Designing a minibinder against a Lokiarchaeota K Homology domain

How can a small protein grip a surface that mixes backbone hydrogen-bonding groups, hydrophobic side chains and positive charges? That was the problem posed by this site on the K Homology domain-containing protein from Candidatus Lokiarchaeota archaeon, where a strand edge lay beside a helix amid several lysines. Burying nonpolar surface generally favors association, but polar groups that lose their water need new partners.

The target sequence: MIALVVDKNPVKYRCDINAKEDAILKPKNTMKRGRVRRGGRERYDSGSEKYDIGDILIAKVLSADRLNAPELTTVGKYLGKKNNGIVISIDPPKIPRVIGRNGSMIKILKNLTRTSIFVTQNGRIWLKGEDIAHERLLIDAIQKIEREAHTVGLTDRMSEYIENEKKIRGLK

The starting binder, 83 residues long: GIIFTYRLLLKSKNKTLDVEASYFEEGGKPYVEIEIYIIDKNGEPEPDLAINFVRDQKLTKKEFDKIVEEFVELFKEDFYKND

Computed backbone of the complex, before any changes:
Amino acid sequence: MIALVVDKNPVKYRCDINAKEDAILKPKNTMKRGRVRRGGRERYDSGSEKYDIGDILIAKVLSADRLNAPELTTVGKYLGKKNNGIVISIDPPKIPRVIGRNGSMIKILKNLTRTSIFVTQNGRIWLKGEDIAHERLLIDAIQKIEREAHTVGLTDRMSEYIENEKKIRGLK
Amino acid sequence: GIIFTYRLLLKSKNKTLDVEASYFEEGGKPYVEIEIYIIDKNGEPEPDLAINFVRDQKLTKKEFDKIVEEFVELFKEDFYKND
């Protein structure tokens, strides 16, 4: 999932996960895989990542129950702070239309805009393209899907829309 | 839990394509998760695609593999163009 650091104190980070409750990220759950030196440990590293308010994190949920706030980890393959790309949010129930049946819509979006796309079920989407113009085109397309989510024929309309907008904007 | 997995690593001269997908059931509903990363020559990973979606019907291993392979074929083409 994509989490936003909204608060921190000496013992934990509080992260917005686009849900009614924030999640908790404890420093022990931010340790980098390569920080396992014991007896010769470098003091400046301490073995954990340091995050700040406003940071965007790729994280996994360790635990969630109705009595405690969800707990996150950034320990794991490809998890951690994201320093590039753009994050947008849409209404979470609209995410299925952005993906499409068996990924039909996301294939169109990715191929026609030549972008990298990370979609989460909580409505957050990370994207990166070759330039801001391709990224803006993708953002506009996703917003159009969100607005028209309840209509039929959306996949074909989105193909036509993107192709047409590429011509208008002078994109390859 | 996870019922099926799919993993593929493709290497070129300067890049690695890392495909990880899983099929699992949660709350009685079948899910497909697909994550594709590009790893540069310095070992730095960047996501190229990450999605998950619900299915209306349970999948066999063969059906799951077919869905993932349709994505992989798209990414193989771009990966080998050596952008």

All structures and effects on binding described here were inferred by computation, not observed in experiments.

In the starting model, the binder's fourth strand paired with the target's backbone at I117 and V119. The binder's helix lay against target I106, K107 and K110, while its second and third strands met a target loop carrying K77 and Y78. In each round a script altered the current lead, initially the starting binder, and the variant was compared with that lead.

1. D48A and A50G in the binder's fourth strand, with F71K in its helix, greatly reduced predicted binding. D48 had formed a salt bridge with target K110 and a hydrogen bond with target S116. A50 had rested on target F118, and F71 on target G103, I106 and K107. The variant could not be placed reliably on the target. Removing an acid and adding a lysine near a basic surface may have been costly, but the three effects could not be separated.

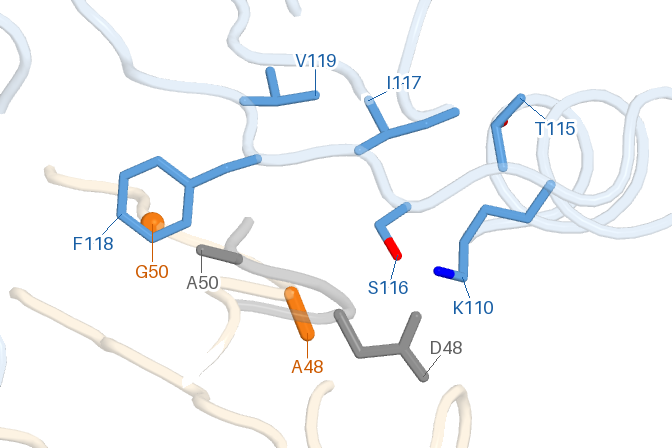
Binder changes A50G and D48A, with old side chains in gray, new ones in orange, and target residues including K110, S116 and F118 in blue. In every panel, a dashed line is a polar contact in that particular model; some don't hold up in repeat predictions, and the text doesn't count them.

2. Y37M, in the third strand, was predicted to be harmful. The tyrosine had lain against target Y78, and no dependable binding geometry emerged with methionine. Methionine is hydrophobic but flexible, so it may have been a poor substitute for a flat, rigid ring.

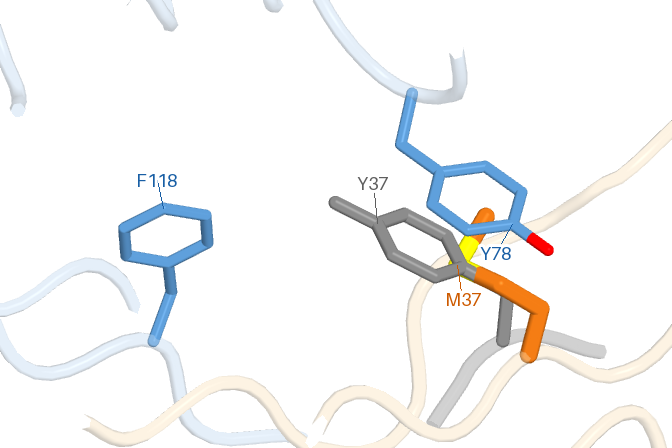
Binder change Y37M beside target Y78 and F118.

3. With Y37Q at the same position, predicted binding was much weaker. What replaced the contact with target Y78 was unknown, since the binder's placement was again uncertain. Glutamine is polar as well as nonaromatic, and its larger penalty compared with methionine suggested that hydrophobic surface mattered here.

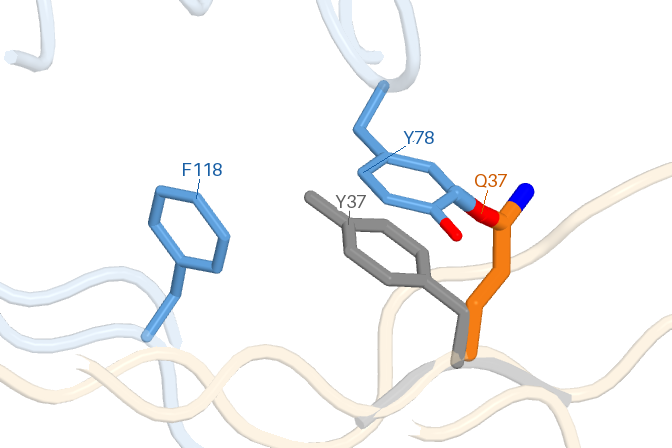
Binder change Y37Q beside target Y78 and F118.

4. E46S, in the fourth strand, was predicted to destabilize the complex. The glutamate had hydrogen-bonded to target N84, lain along target W126 and K128, and formed a salt bridge with that lysine. The variant gave no trustworthy arrangement to inspect, but serine probably lacked both the reach and the charge for this role.

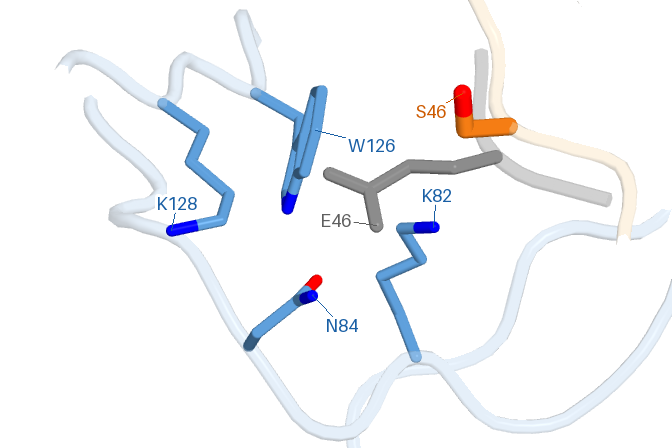
Binder change E46S with target K82, N84, W126 and K128.

5. Y37F, L49I and A50R came together, and the modelled interface deteriorated sharply. In the current lead, Y37 met target Y78, L49 only grazed target I106, K110 and I117, and A50 sat against target F118 within the strand pairing. A long, charged arginine might have crowded that pairing, although without a reliable model of the complex no single change could be blamed.

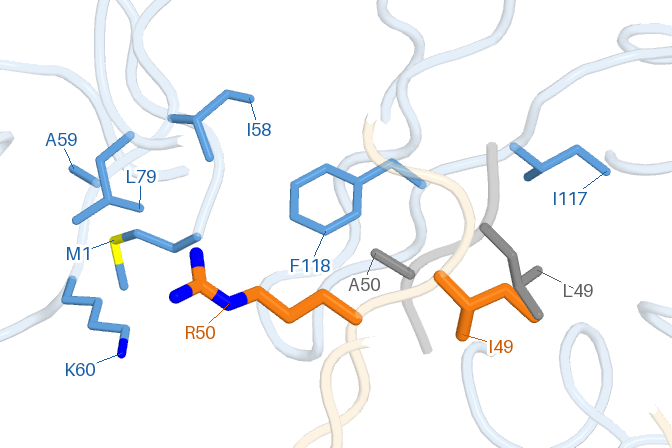
Binder changes A50R and L49I with target residues including I58, K60, I117 and F118.

6. N52G, in the fourth strand, left predicted binding essentially unchanged. The asparagine's side-chain hydrogen bond and packing with target Q121 disappeared, while the backbone hydrogen bond to that residue survived. The side chain therefore seemed dispensable, perhaps because water could satisfy the same polar groups. The change was not carried forward.

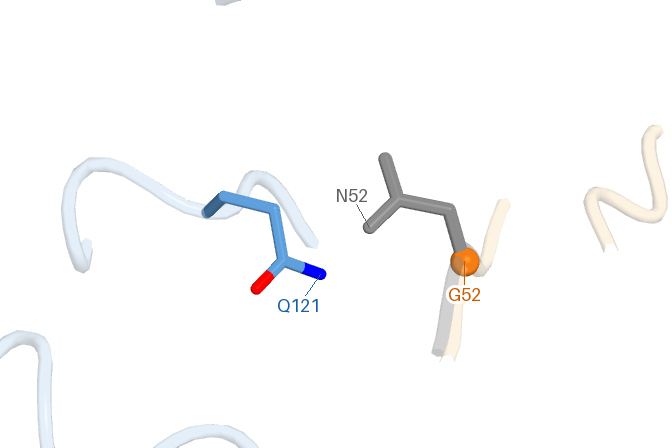
Binder change N52G beside target Q121.

7. I67V, in the binder's helix, weakened predicted binding. The isoleucine had only brushed target N102, and the variant's position on the target was unresolved, so the contacts did not explain the result. The missing methyl group may have mattered to the binder's own packing.

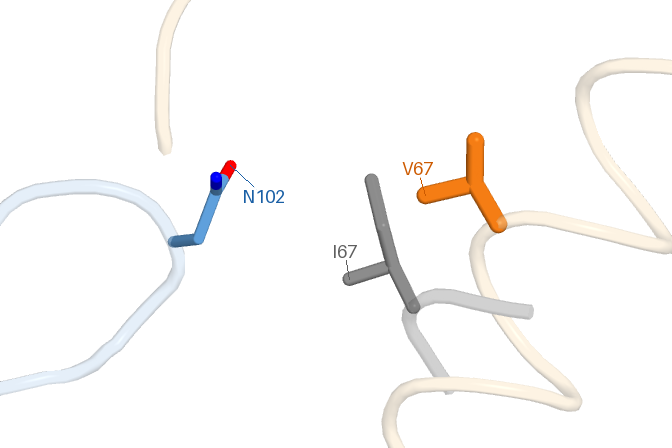
Binder change I67V near target N102.

8. The combination of Y37F, L49M and F53S was predicted to be very harmful. Y37 had touched target Y78, L49 had been marginal to the interface, and F53, in the fourth strand, had covered target I99 and N102. No convincing complex was obtained. Serine could hardly have supplied the phenylalanine's nonpolar surface, though the other changes may also have contributed.

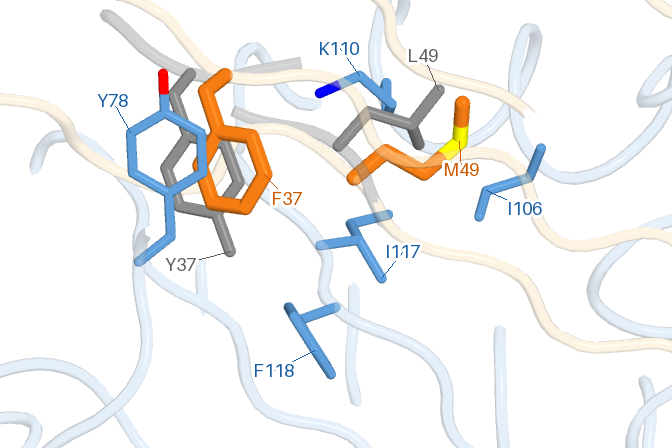
Binder changes L49M and Y37F with target Y78, I106, K110, I117 and F118.

9. E20Q in the second strand, I51R in the fourth and F75W in the helix made predicted binding far weaker. E20 had paired with the charge of target K77, I51 had nestled among target I99, I106 and V119, and F75 had leaned on target K110. The new contacts could not be established. Putting arginine into a hydrophobic patch was a plausible cause, but it was not tested apart from the neutralized acid and the enlarged ring.

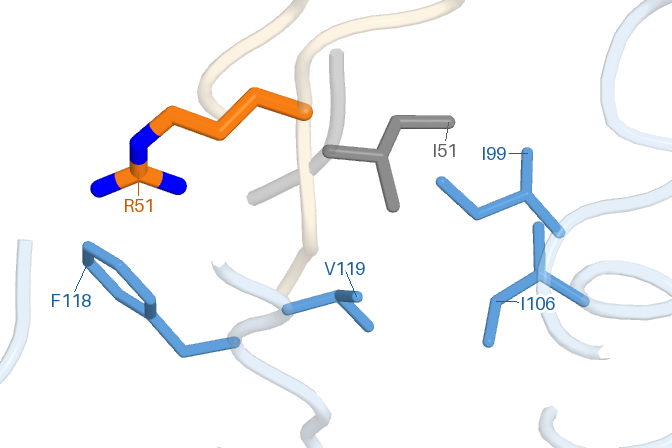
Binder change I51R, with the variant superimposed on the earlier design's pose, among target I99, I106, F118 and V119.

10. After F53I, predicted binding was reduced. The ring had contacted target I99 and N102, whereas the isoleucine variant found no well-defined placement. Hydrophobicity alone appeared insufficient, possibly because a shorter, branched side chain could not cover the same surface. The starting binder was still the current lead.

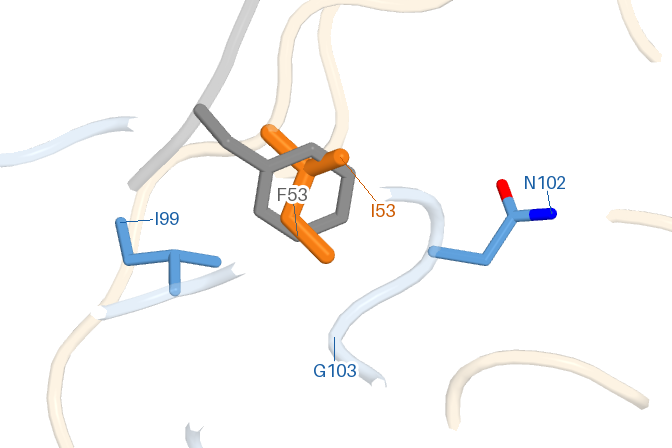
Binder change F53I with target I99, N102 and G103.

11. A50G was made on its own, and the modelled interface improved. Glycine kept the backbone hydrogen bonds to target I117 and V119 but gave up alanine's contact with target F118. Binder E35 now packed against F118 instead, and binder I39 reached target Y78. Meanwhile, binder N52 lost its side-chain contacts with target Q121, and binder D56 its salt bridge with target R101. Glycine usually costs a strand some stability, but removing the methyl group may have let the neighboring strand settle closer to the target. This variant became the current lead, showing that the combined result of round 1 had been a poor guide to this one change.

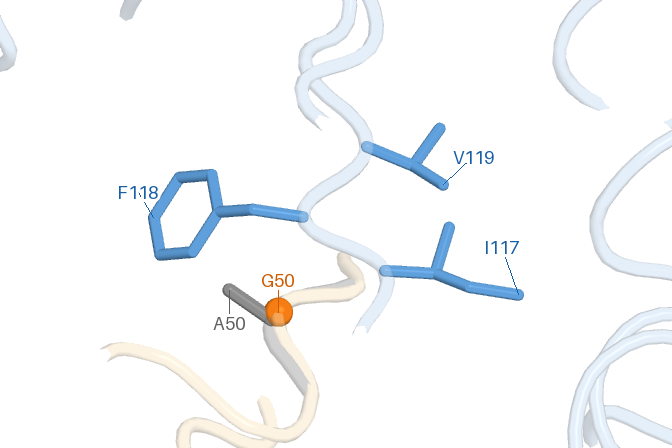
Binder change A50G beside target I117, F118 and V119.

12. D48Y, I51M and F53L, all in the fourth strand, were predicted to destabilize the complex severely. Tyrosine kept the backbone bonds of position 48 and lay against target K110, but lost the salt bridge to it and the hydrogen bond to target S116. M51 still touched target I99 and gained a backbone bond to target V119, yet no longer packed against target I106 or V119. L53 retained only target I99. Although binder Y37 and L49 gained contacts, binder E70 lost its salt bridge with target K107, and binder F71 left target I106 and K107. The damage thus seemed to extend from strand to helix, and the variant was set aside.

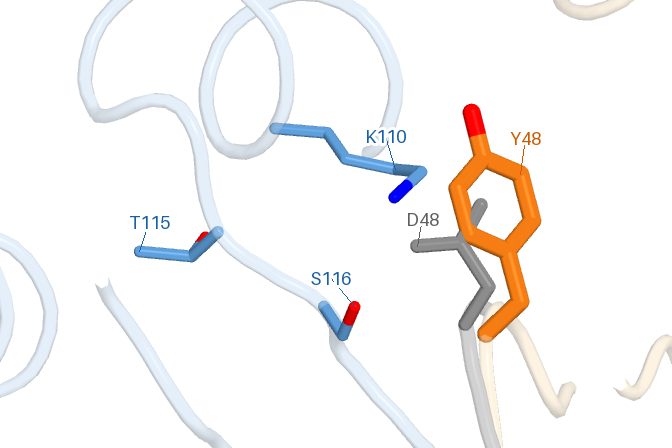
Binder change D48Y with target K110, T115 and S116.

13. With Y37W in the third strand, R55P in a loop and K66E in the helix, predicted binding was much stronger. Tryptophan spanned target Y78 and F118, where tyrosine had reached only Y78. Proline gave up arginine's hydrogen bond to target N102, but neighboring binder D56 now packed against target R101 and recovered its salt bridge. Position 66 made no lasting target contact before or after. The broader ring, a stiffer loop and a more negative binder facing a basic site could each have helped, and none was tested alone. All three changes joined A50G in the current lead.

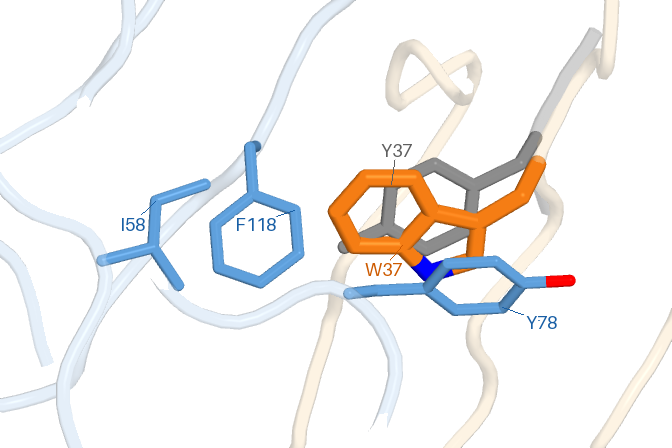
Binder change Y37W with target I58, Y78 and F118.

14. E46R, I51Y and F75Y together reduced predicted binding by a large margin. Arginine abandoned the glutamate's interactions with target N84, W126 and K128 and merely skimmed target K82 and S116, as might be expected of a positive charge among lysines. Y51 kept target I99 and I106 but lost V119, while Y75 still rested on target K110. The binder also shifted, losing the salt bridge from its E20 to target K77 and the packing of its D56 on target R101. Charge reversal and extra bulk at position 51 were both plausible causes.

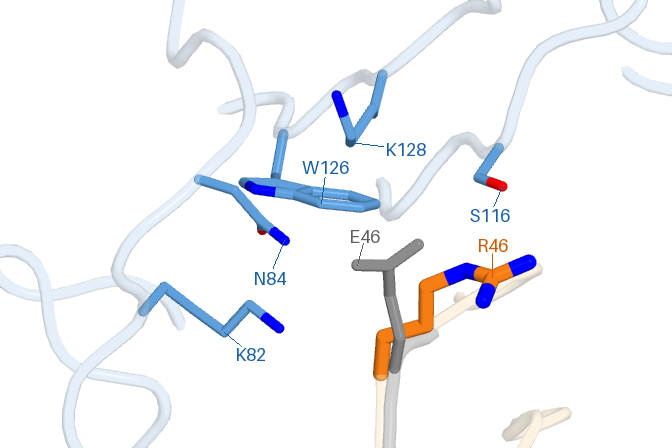
Binder change E46R with target K82, N84, S116, W126 and K128.

15. E35L in the third strand, with E44I and D48N in the fourth, was predicted to be harmful. Leucine preserved the contact with target F118, and position 44 had no persistent target partner in either form. N48 kept the backbone bonds and hydrogen-bonded to target K110, but lacked the salt bridge and the bond to target S116. Those losses may have outweighed new packing of binder L49 on target K110 and binder L74 on target N111, although the removal of the other two acids could also have mattered.

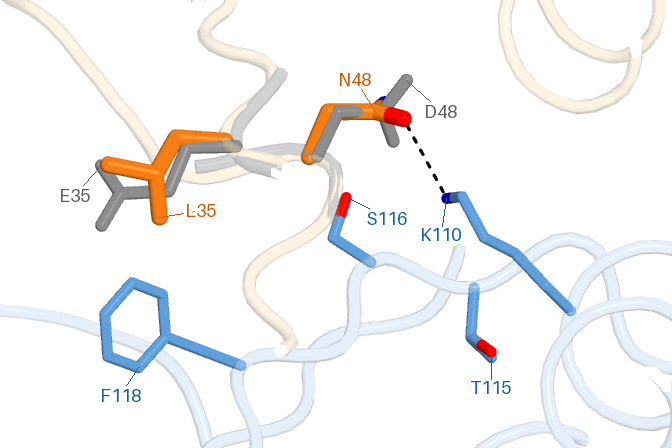
Binder changes D48N and E35L with target K110, T115, S116 and F118.

16. F53W was predicted to be harmless, with no clear benefit. Tryptophan covered target I99 and N102 as phenylalanine had, and binder N52 regained its side-chain contacts with target Q121. Set beside round 10, this suggested that the position preferred an aromatic ring but gained little from a larger one. The current lead kept F53.

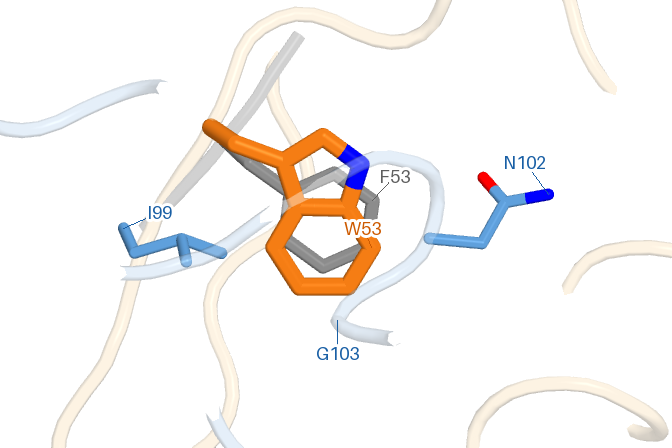
Binder change F53W with target I99, N102 and G103.

The best design overall came from round 13 and carried Y37W, A50G, R55P and K66E. Its predicted binding was much stronger than that of the starting binder, and its interface was modelled with confidence.

The final sequence: GIIFTYRLLLKSKNKTLDVEASYFEEGGKPYVEIEIWIIDKNGEPEPDLGINFVPDQKLTKKEFDEIVEEFVELFKEDFYKND

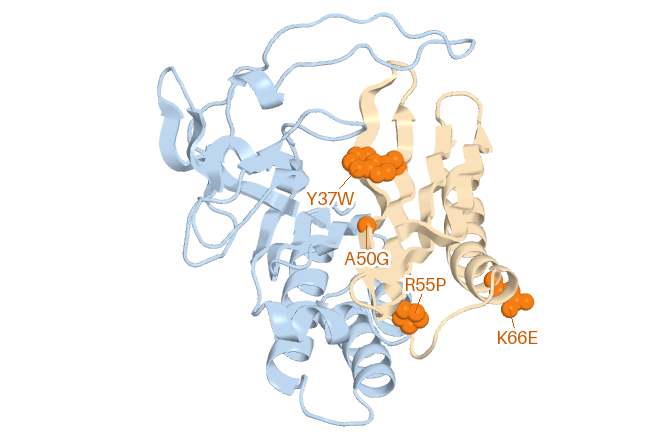
The whole final complex, with the target in pale blue, the binder in pale orange and the side chains that differ from the start as orange spheres.

Against this target, the predictions favored a binder strand paired with target I117 and V119 through the backbone of positions 48 and 50, with glycine preferred to alanine at 50. Around that pairing they favored fitted nonpolar side chains: isoleucine at 51 among target I99, I106 and V119, an aromatic ring at 53 over target I99 and N102, and another at 37, where tryptophan reached both target Y78 and F118. Binder F71, L74 and F75 covered the target's helix, while the side chain at 52 appeared optional.

The predictions also favored acids facing the target's basic residues, most directly binder E46 at target K128. The best model likewise paired binder D48 with target K110, binder D18 and E20 with target K77, binder D56 with target R101, and binder E70 with target K107. Single changes argued against nonaromatic residues at 37 or 53, serine at 46 and valine at 67. Removing the acid at 48, or placing positive charges at 46, 50, 51 or 71, was also disfavored, though only on the evidence of combined changes.